# Reshaping a nanobody against Campylobacter NADH dehydrogenase I subunit F

An arginine projects from a helix of Campylobacter NADH dehydrogenase I subunit F, the target, and all three binding loops (CDRs) of the starting nanobody met there. Around it lay several phenylalanines, a lysine and an acidic loop. All structures and binding effects described here were computed, not measured.

Target sequence: MKLHRYEPCKKALCILDMPSINHKELFKDLNTEENFYISCIKDKAFKAKFFKCEIASISFVLALLAKFACDDFSHFDEGFLSAESCVGEEEISEILAFLKEAEFIVFDENLKHHQDYENIKFFLSFLARKFDLKLTCSNQKEDELKPCEFKGLQDLQNYDGLVVFKALLDDGFLHCSRQFLTLCKLNDKDEICINFEGKSINTKIILDENLQGTIAFLNFKDEGFAFKKVSVKRL

Starting nanobody: QVQLQESGGGLVQAGGSLRLSCAASGSISSDSLRGWYRQAPGKQRELVAVILDDVPMYADSVKGRFTISRDNAKNTVYLQMDSLRPEDTAVYYCNADDMGRNGDNYWGQGTQVTVSS

Structure prediction before any mutation:
């Protein structure tokens, strides 16, 4: 399916994480009350209507949308998909109603690192055709989305505990909530070591009173999925 | 005015193979979602396979045994059914969803597949 550049003032369903930080130029065009977005993180600067899902559960949210848009997917287990994504029938119905009036789906380039990316591509292509929508990748390249095969949806990866989101911040510090500090038993401005996937990063932890929950933000080099389950300890 | 014509049904012994065809007459988009459904006596119609572009999706009960394919030049969709079992006995319907906000959903009249022990 062909990818298009987003056209300003066109109604869009956005599948983007922290677009005000990670997709600043695209965000300027998307930042209206006319748009919807689905993410596990609320972007307080984004005026679009927020639909919260669990970390990495977008494959299940897209499956729910397909299930209720088309009888061909009626065999999908709504109860399981809804429980795992924390997105219910009321939210799905509202998003489907919006898609009837929308013109774009805008999706995060980082989804190419999602373990279920082949199924995500299949559902994005299906929904775009079902609702006469254009697809835009957050990198704004006019490329082609090539789903290869649909295999049954994979179980979601476990993100219980502390998570770091790869955010394009101006500094290299770990920005977190008070809840994150409490769970780590750390203080603001402590020197810390972050461990994930056999890697270690030494930095400073910074309290950001505008953040909530167990997802902290860090600018770091990595070519994988933007959410990392981590351990954090004082140096 | 799209009409769908199934062919290739019949009687076959368990372990055998059949190839179903579904030709579409009239104007249907190459972007359409094409599929096969089946209905056994006393049961509801169930999905067997669908294809969007060249990407197939299968019901778990047929995965690895059935293959859906599409020939856009002939406006035809195929279902290759291998390693057939008695529980595959059903009327098989082809389907075309012409997609889009105003797209229509079309059904064939069905073809009987009977798998004997």
């Amino acid at each position: 399916m062909k990818l298009h550049r987003y056209e300003p003032c066109k109604k869009a369903l956005c599948i983007l994480d922290m677009p005000s930080i990670n997709h600043k130029e695209l965000f300027k065009d998307l930042n209206t009350e006319e748009n919807f977005y689905i993410s596990c993180i609320k972007d307080k600067a984004f005026k679009a209507k927020f639909f919260k899902c669990e970390i990495a559960s977008i494959s299940f949210v897209l499956a729910l949308l397909a299930k209720f848009a088309c009888d061909d997917f009626s065999h999908f287990d709504e109860g399981f998909l809804s429980a795992e994504s924390c997105v219910g029938e009321e939210e799905i119905s509202e998003i489907l109603a919006f898609l009837k009036e929308a013109e774009f789906i805008v999706f995060d380039e980082n989804l190419k690192h999602h373990q279920d990316y082949e199924n995500i591509k299949f559902f994005l292509s299906f929904l775009a055709r079902k609702f006469d929508l254009k697809l835009t990748c957050s990198n704004q390249k006019e490329d082609e989305l090539k789903p290869c095969e649909f295999k049954g949806l994979q179980d979601l990866q476990n993100y219980d505990g502390l998570v770091v989101f790869k955010a394009l911040l101006d500094d290299g510090f770990l920005h977190c909530s008070r809840q994150f500090l409490t769970l780590c038993k750390l203080n603001d401005k402590d020197e810390i070591c972050i461990n994930f996937e056999g890697k270690s990063i030494n930095t400073k932890i910074i309290l950001d009173e505008n953040l909530q929950g167990t997802i902290a933000f860090l600018n770091f080099k990595d070519e994988g999925f933007a959410f990392k389950k981590v351990s954090v300890k004082r140096l | 005015q799209v009409q769908l014509q199934e062919s290739g049904g019949g009687l076959v012994q368990a372990g055998g193979s059949l190839r179903l065809s579904c030709a579409a007459s009239g104007s249907i988009s190459s972007d359409s979602l094409r599929g096969w459904y089946r209905q056994a006596p006393g049961k509801q119609r169930e999905l067997v396979a669908v294809i969007l572009d060249d990407v197939p999706m299968y019901a778990d009960s047929v995965k690895g045994r059935f293959t859906i394919s599409r020939d856009n030049a002939k406006n035809t969709v195929y279902l290759q059914m291998d390693s057939l079992r008695p529980e595959d006995t059903a009327v098989y319907y082809c389907n075309a969803d012409d997609m889009g906000r105003n797209g229509d959903n079309y059904w064939g009249q069905g073809t009987q597949v009977t798998v004997s022990s």

Numbering is sequential along each chain, with no antibody scheme. Each round changed the best design so far and was compared with it.

## Round 1: position 101

Predicted binding after changing R to S at position 101 in CDR3: sharply reduced. The arginine had hydrogen-bonded to the backbone of target K100, A102 and F131. Serine is probably too short to reach those groups, and the variant could not be placed reliably. Arginine stayed.

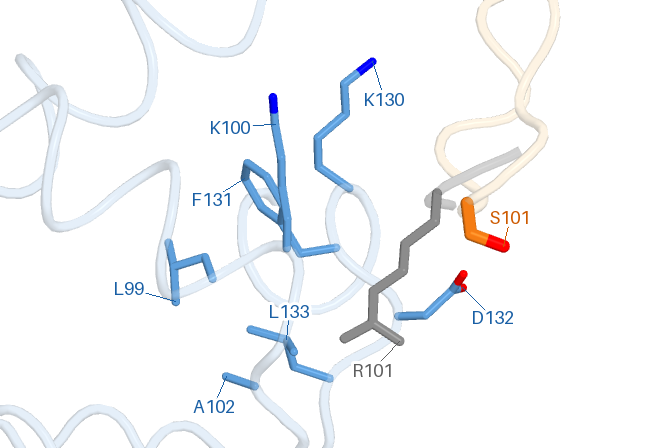
R (gray) to S (orange) at position 101, overlaid on the earlier pose, with target residues including K100, A102 and F131 in blue. Each close-up shows one of several predicted models, with close polar atoms joined by dashes; the text goes by what most predictions agree on, which may be fewer bonds.

## Round 2: position 33

Changing L to G at position 33 in CDR1 was expected to lower affinity greatly. Leucine had rested against target D72 and F126. Glycine gave no dependable binding geometry, perhaps because it removed that packing and loosened the loop, and it was dropped.

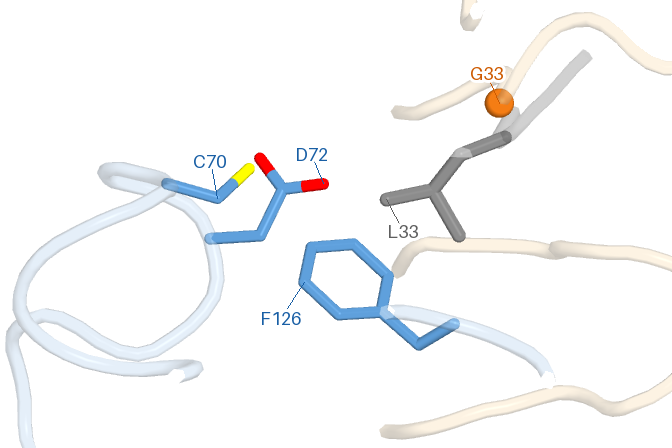
L to G at position 33, with target C70, D72 and F126.

## Round 3: position 100

Changing G to T at position 100 in CDR3 greatly weakened predicted binding. Glycine had formed backbone-to-backbone hydrogen bonds with target R129 and K130, a close approach that a side chain may disturb. The variant's placement was uncertain, and glycine stayed.

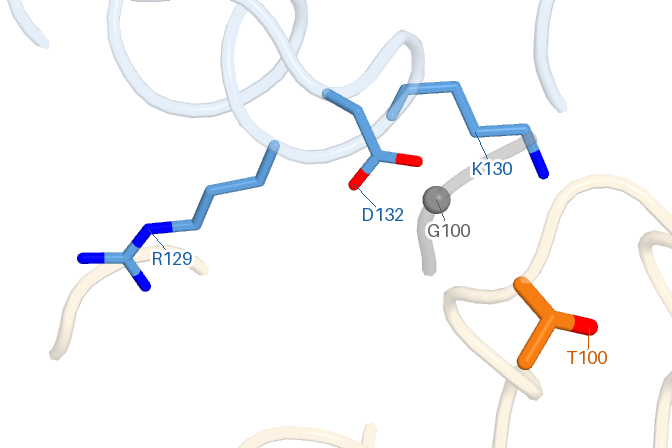
G to T at position 100, overlaid on the earlier pose, with target R129, K130 and D132.

## Round 4: position 50

Bottom line on V to H at position 50 in CDR2: much poorer predicted binding. Valine had sat against target D72, where a larger ring may not fit. No trustworthy complex emerged, and the change was discarded.

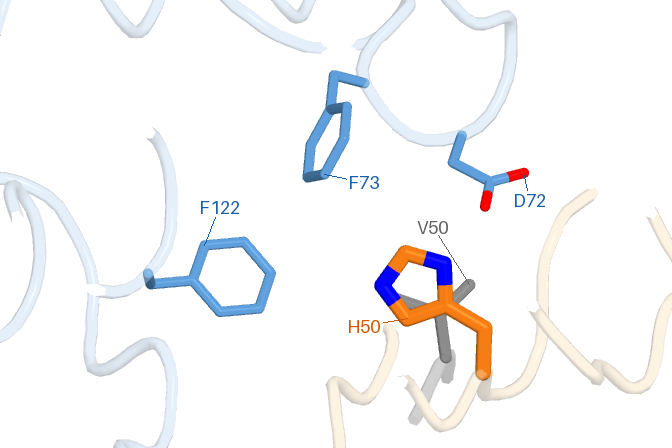
V to H at position 50, with target D72, F73 and F122.

## Round 5: positions 97 and 100

Modelled binding after D to L at position 97 and G to Q at position 100: greatly reduced. These CDR3 changes removed a salt bridge to target K130 and added bulk where the backbones had met. Either could explain the loss. The complex was poorly defined, and neither change was kept.

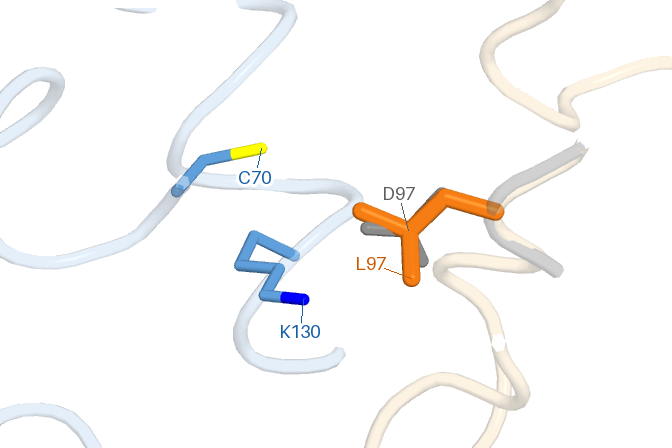
D to L at position 97, overlaid on the earlier pose, with target C70 and K130.

## Round 6: position 100

Changing G to Y at position 100 was expected to cut affinity sharply. Like threonine, tyrosine left the docking uncertain and was rejected. That such different side chains fared alike suggested that pairing with the target backbone needed glycine's small size or flexibility.

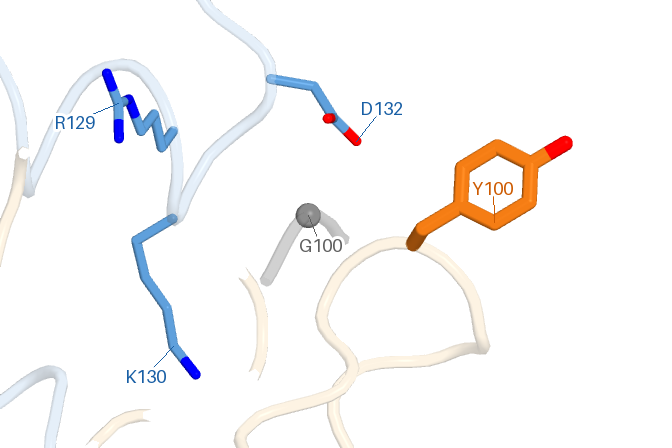
G to Y at position 100, overlaid on the earlier pose, with target R129, K130 and D132.

## Round 7: position 55

Changing V to T at position 55 in CDR2 severely weakened computed binding. Valine had nestled against target F122, P147, C148 and E149. Threonine has nearly the same shape, so the likely cost was burying its hydroxyl on a largely nonpolar patch. No reliable arrangement emerged, and valine remained.

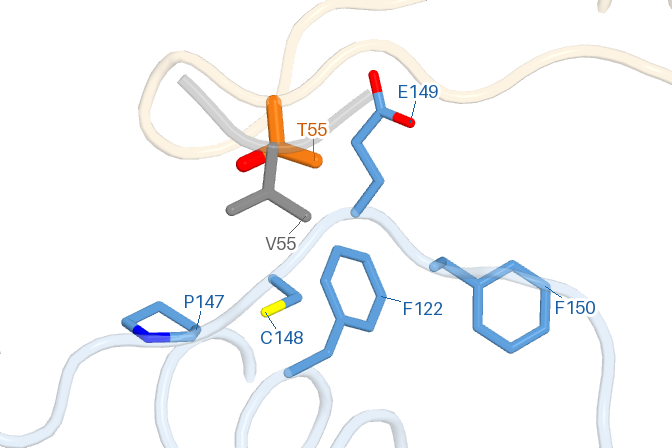
V to T at position 55, with target F122 and P147 through F150.

## Round 8: position 57

Bottom line on M to V at position 57 in CDR2: much better predicted binding. Methionine had touched target F73 and F150, whereas valine touched F122 and F150. Elsewhere, binder R101 gained packing against target D132. A compact, branched side chain may have fitted these rings with less loss of freedom than flexible methionine. The change was carried forward.

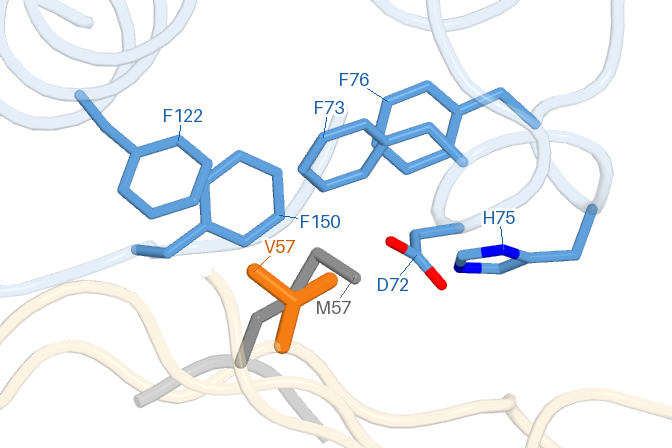
M to V at position 57, with target residues including F73, F122 and F150.

## Round 9: positions 59 and 97

Predicted binding after A to S at position 59 and D to I at position 97: far lower. The CDR2 alanine had made no lasting target contact, while the aspartate had paired with target K130 despite the like charge of target D72 nearby. As in round 5, losing that bridge was a plausible cause, but it was never tested alone. The variant had no convincing placement and was dropped.

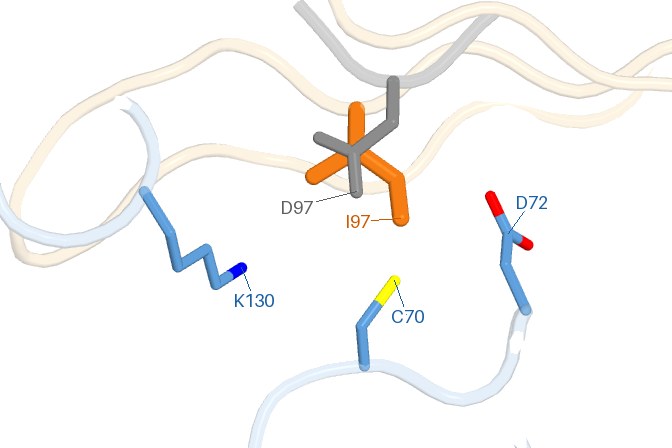
D to I at position 97, with target C70, D72 and K130.

## Round 10: position 31

Changing D to E at position 31 in CDR1 was expected to lower affinity greatly. Aspartate had leaned on target R129 and formed a salt bridge with it. Glutamate's extra length may have upset the geometry in this design, though the complex was too uncertain to tell. The variant was set aside.

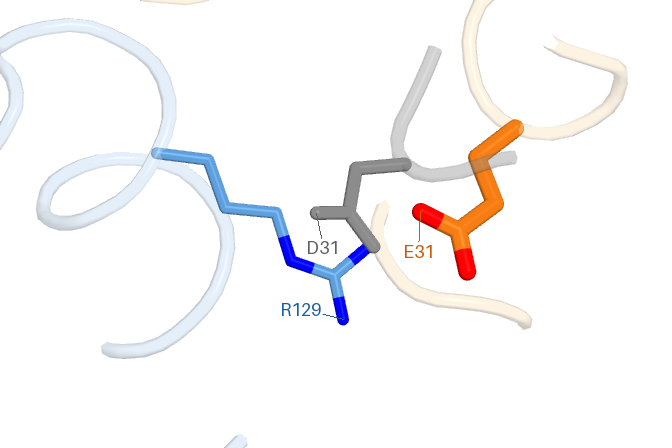
D to E at position 31, overlaid on the earlier pose, with target R129.

## Round 11: position 105

Changing N to K at position 105 in CDR3 improved predicted binding. Asparagine had lacked a consistent partner, but lysine formed a salt bridge with target D72. Its reach and positive charge probably suited the acidic loop, and it joined V57 in the best design so far.

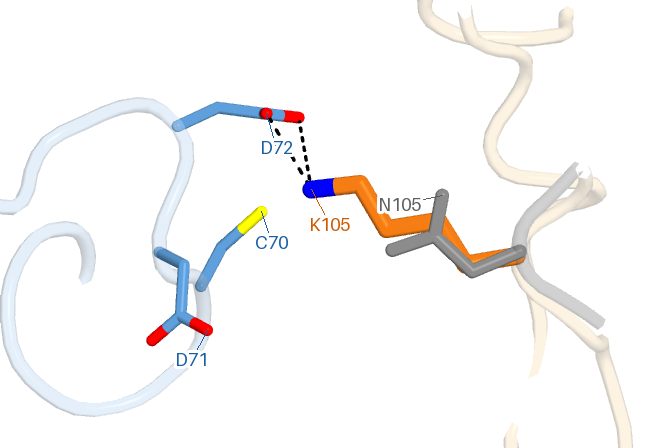
N to K at position 105, with target C70, D71 and D72.

## Round 12: positions 52 and 101

Bottom line on L to E at position 52 and R to K at position 101: much poorer modelled binding. In CDR2, glutamate kept leucine's contacts with target F122 and F126 and formed a salt bridge with R129, but put a charge against aromatic rings. Lysine retained hydrogen bonds to the backbone of target K100 and A102, while those to L99, K130, F131 and D132 vanished.

Binder R34 gained a salt bridge to target D72, but binder D31 lost its hold on target R129, as did binder L33 on D72. The two changes' effects could not be separated, and both were discarded.

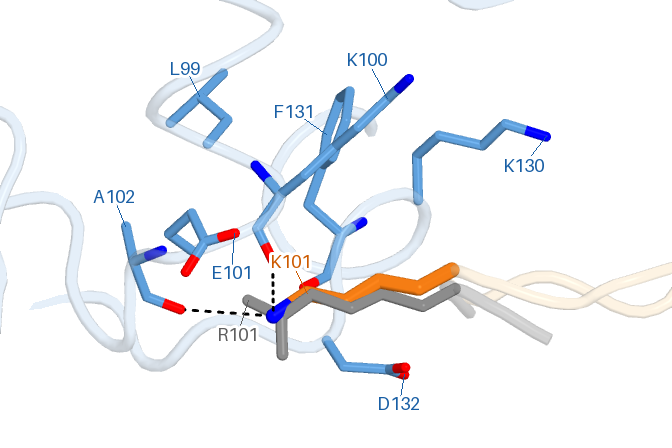
R to K at position 101, with target residues including L99, K100, A102 and F131.

## Round 13: position 99

Computed binding after M to W at position 99 in CDR3: greatly reduced. Tryptophan touched target F126, R129 and K130, as methionine had. Binder R34 gained a salt bridge to target D72, but binder L33 and V50 lost contact with that residue, and framework L47 left target H75. The bulky ring may have shifted the whole nanobody. Methionine stayed.

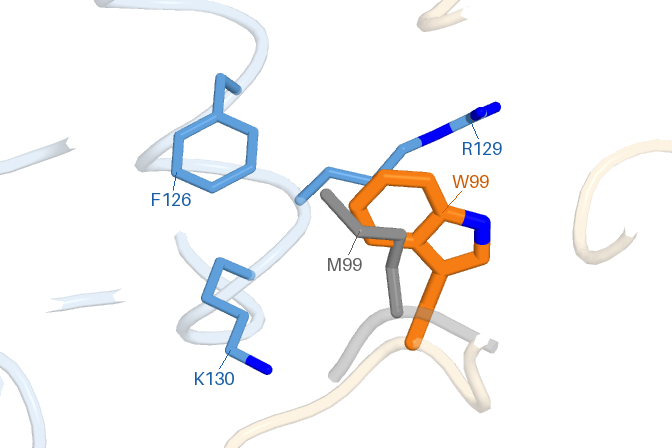
M to W at position 99, with target F126, R129 and K130.

## Round 14: position 99

Changing M to Q at position 99 was expected to reduce affinity sharply. Glutamine, similar in size but polar, gave no credible docking and was rejected. Together with round 13, this suggested that the surface around target F126 favored a side chain both slender and nonpolar.

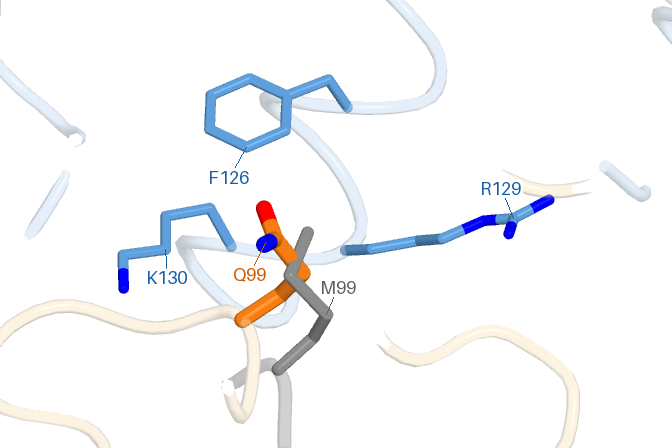
M to Q at position 99, overlaid on the earlier pose, with target F126, R129 and K130.

## Round 15: positions 31 and 56

Changing D to E at position 31 and P to G at position 56 improved predicted binding. Glutamate kept the packing and backbone hydrogen bond with target R129 but lost the salt bridge. In CDR2, glycine only grazed target F150, as proline had, while binder V50 gained contact with target F73.

Both changes were carried forward. The contacts did not explain the contrast with round 10. A more flexible CDR2, or the K105 acquired since, may have made glutamate acceptable.

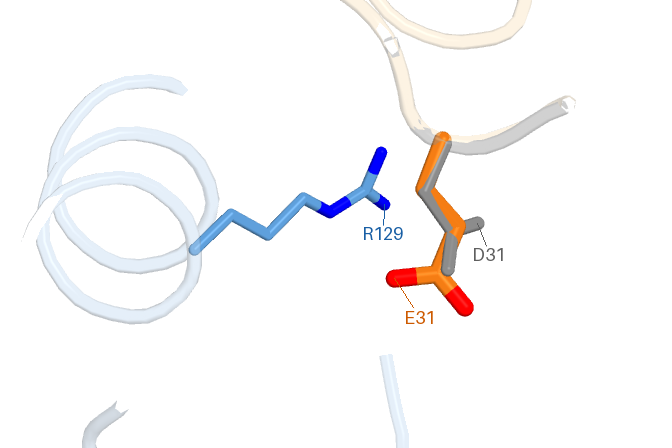
D to E at position 31, with target R129.

## Round 16: positions 33 and 58

Bottom line on L to G at position 33 and Y to L at position 58: far poorer predicted binding. The original leucine had lain against target D72, while the CDR2 tyrosine had only brushed target H75. The complex became uncertain, and neither change was kept. Round 2 suggested that the glycine could have been enough to cause this.

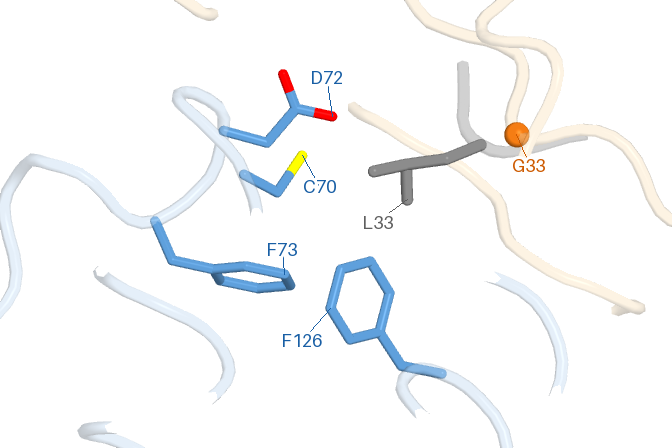
L to G at position 33, with target C70, D72, F73 and F126.

## Round 17: position 58

Modelled binding after Y to F at position 58: about unchanged. Both rings made only glancing contact with target H75, so the hydroxyl probably contributed little. Tyrosine was retained.

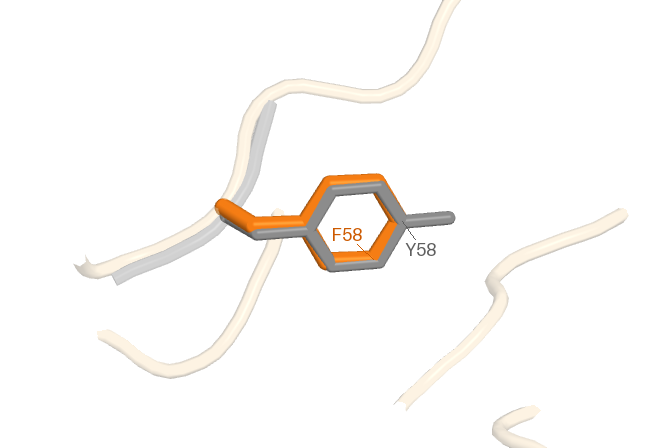
Y to F at position 58, with no target residue near enough to draw.

## The resulting design

The best design overall came from round 15: QVQLQESGGGLVQAGGSLRLSCAASGSISSESLRGWYRQAPGKQRELVAVILDDVGVYADSVKGRFTISRDNAKNTVYLQMDSLRPEDTAVYYCNADDMGRNGDKYWGQGTQVTVSS

It carried D to E at position 31, P to G at position 56, M to V at position 57 and N to K at position 105. Its predicted binding was far better than the starting nanobody's, and its interface was modelled with confidence.

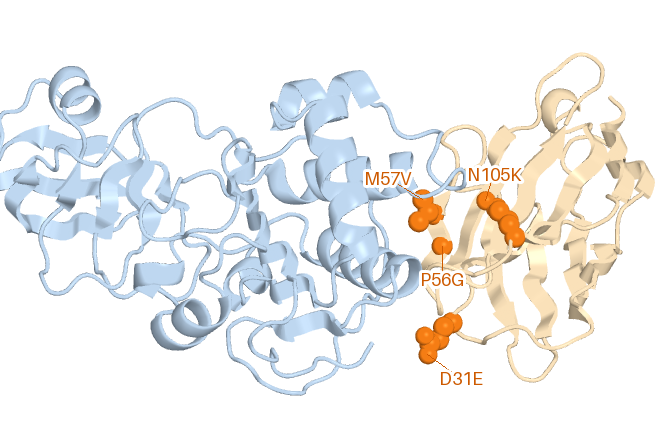
The final complex, with the target pale blue, the binder pale orange and side chains that differ from the start as orange spheres.

## What this target wants from a binder

Around target R129 and K130, the predictions favored a closely fitted CDR3: slender, nonpolar M99, glycine at 100 for backbone pairing, and arginine at 101 to bond with the target backbone. An acid at binder position 97 also appeared useful, though it was only replaced in paired changes. Binder E31 and D53 met target R129 through packing and a salt bridge, respectively.

Against target F122, F126 and F150, the predictions favored nonpolar side chains, with compact valines at binder positions 55 and 57 and, less certainly, leucine at 52. Around target D72, they favored packing by binder L33 and V50, alongside hydrogen bonds from the untested Y37 and N95. Lysine at 105 helped when introduced, although its salt bridge was not among the final contacts.

The predictions argued against adding a side chain at binder position 100, adding bulk at 50 or 99, adding polarity at 55 or 99, and stripping down 33 or 101. Glutamate at 31 was best judged together with the changes around it.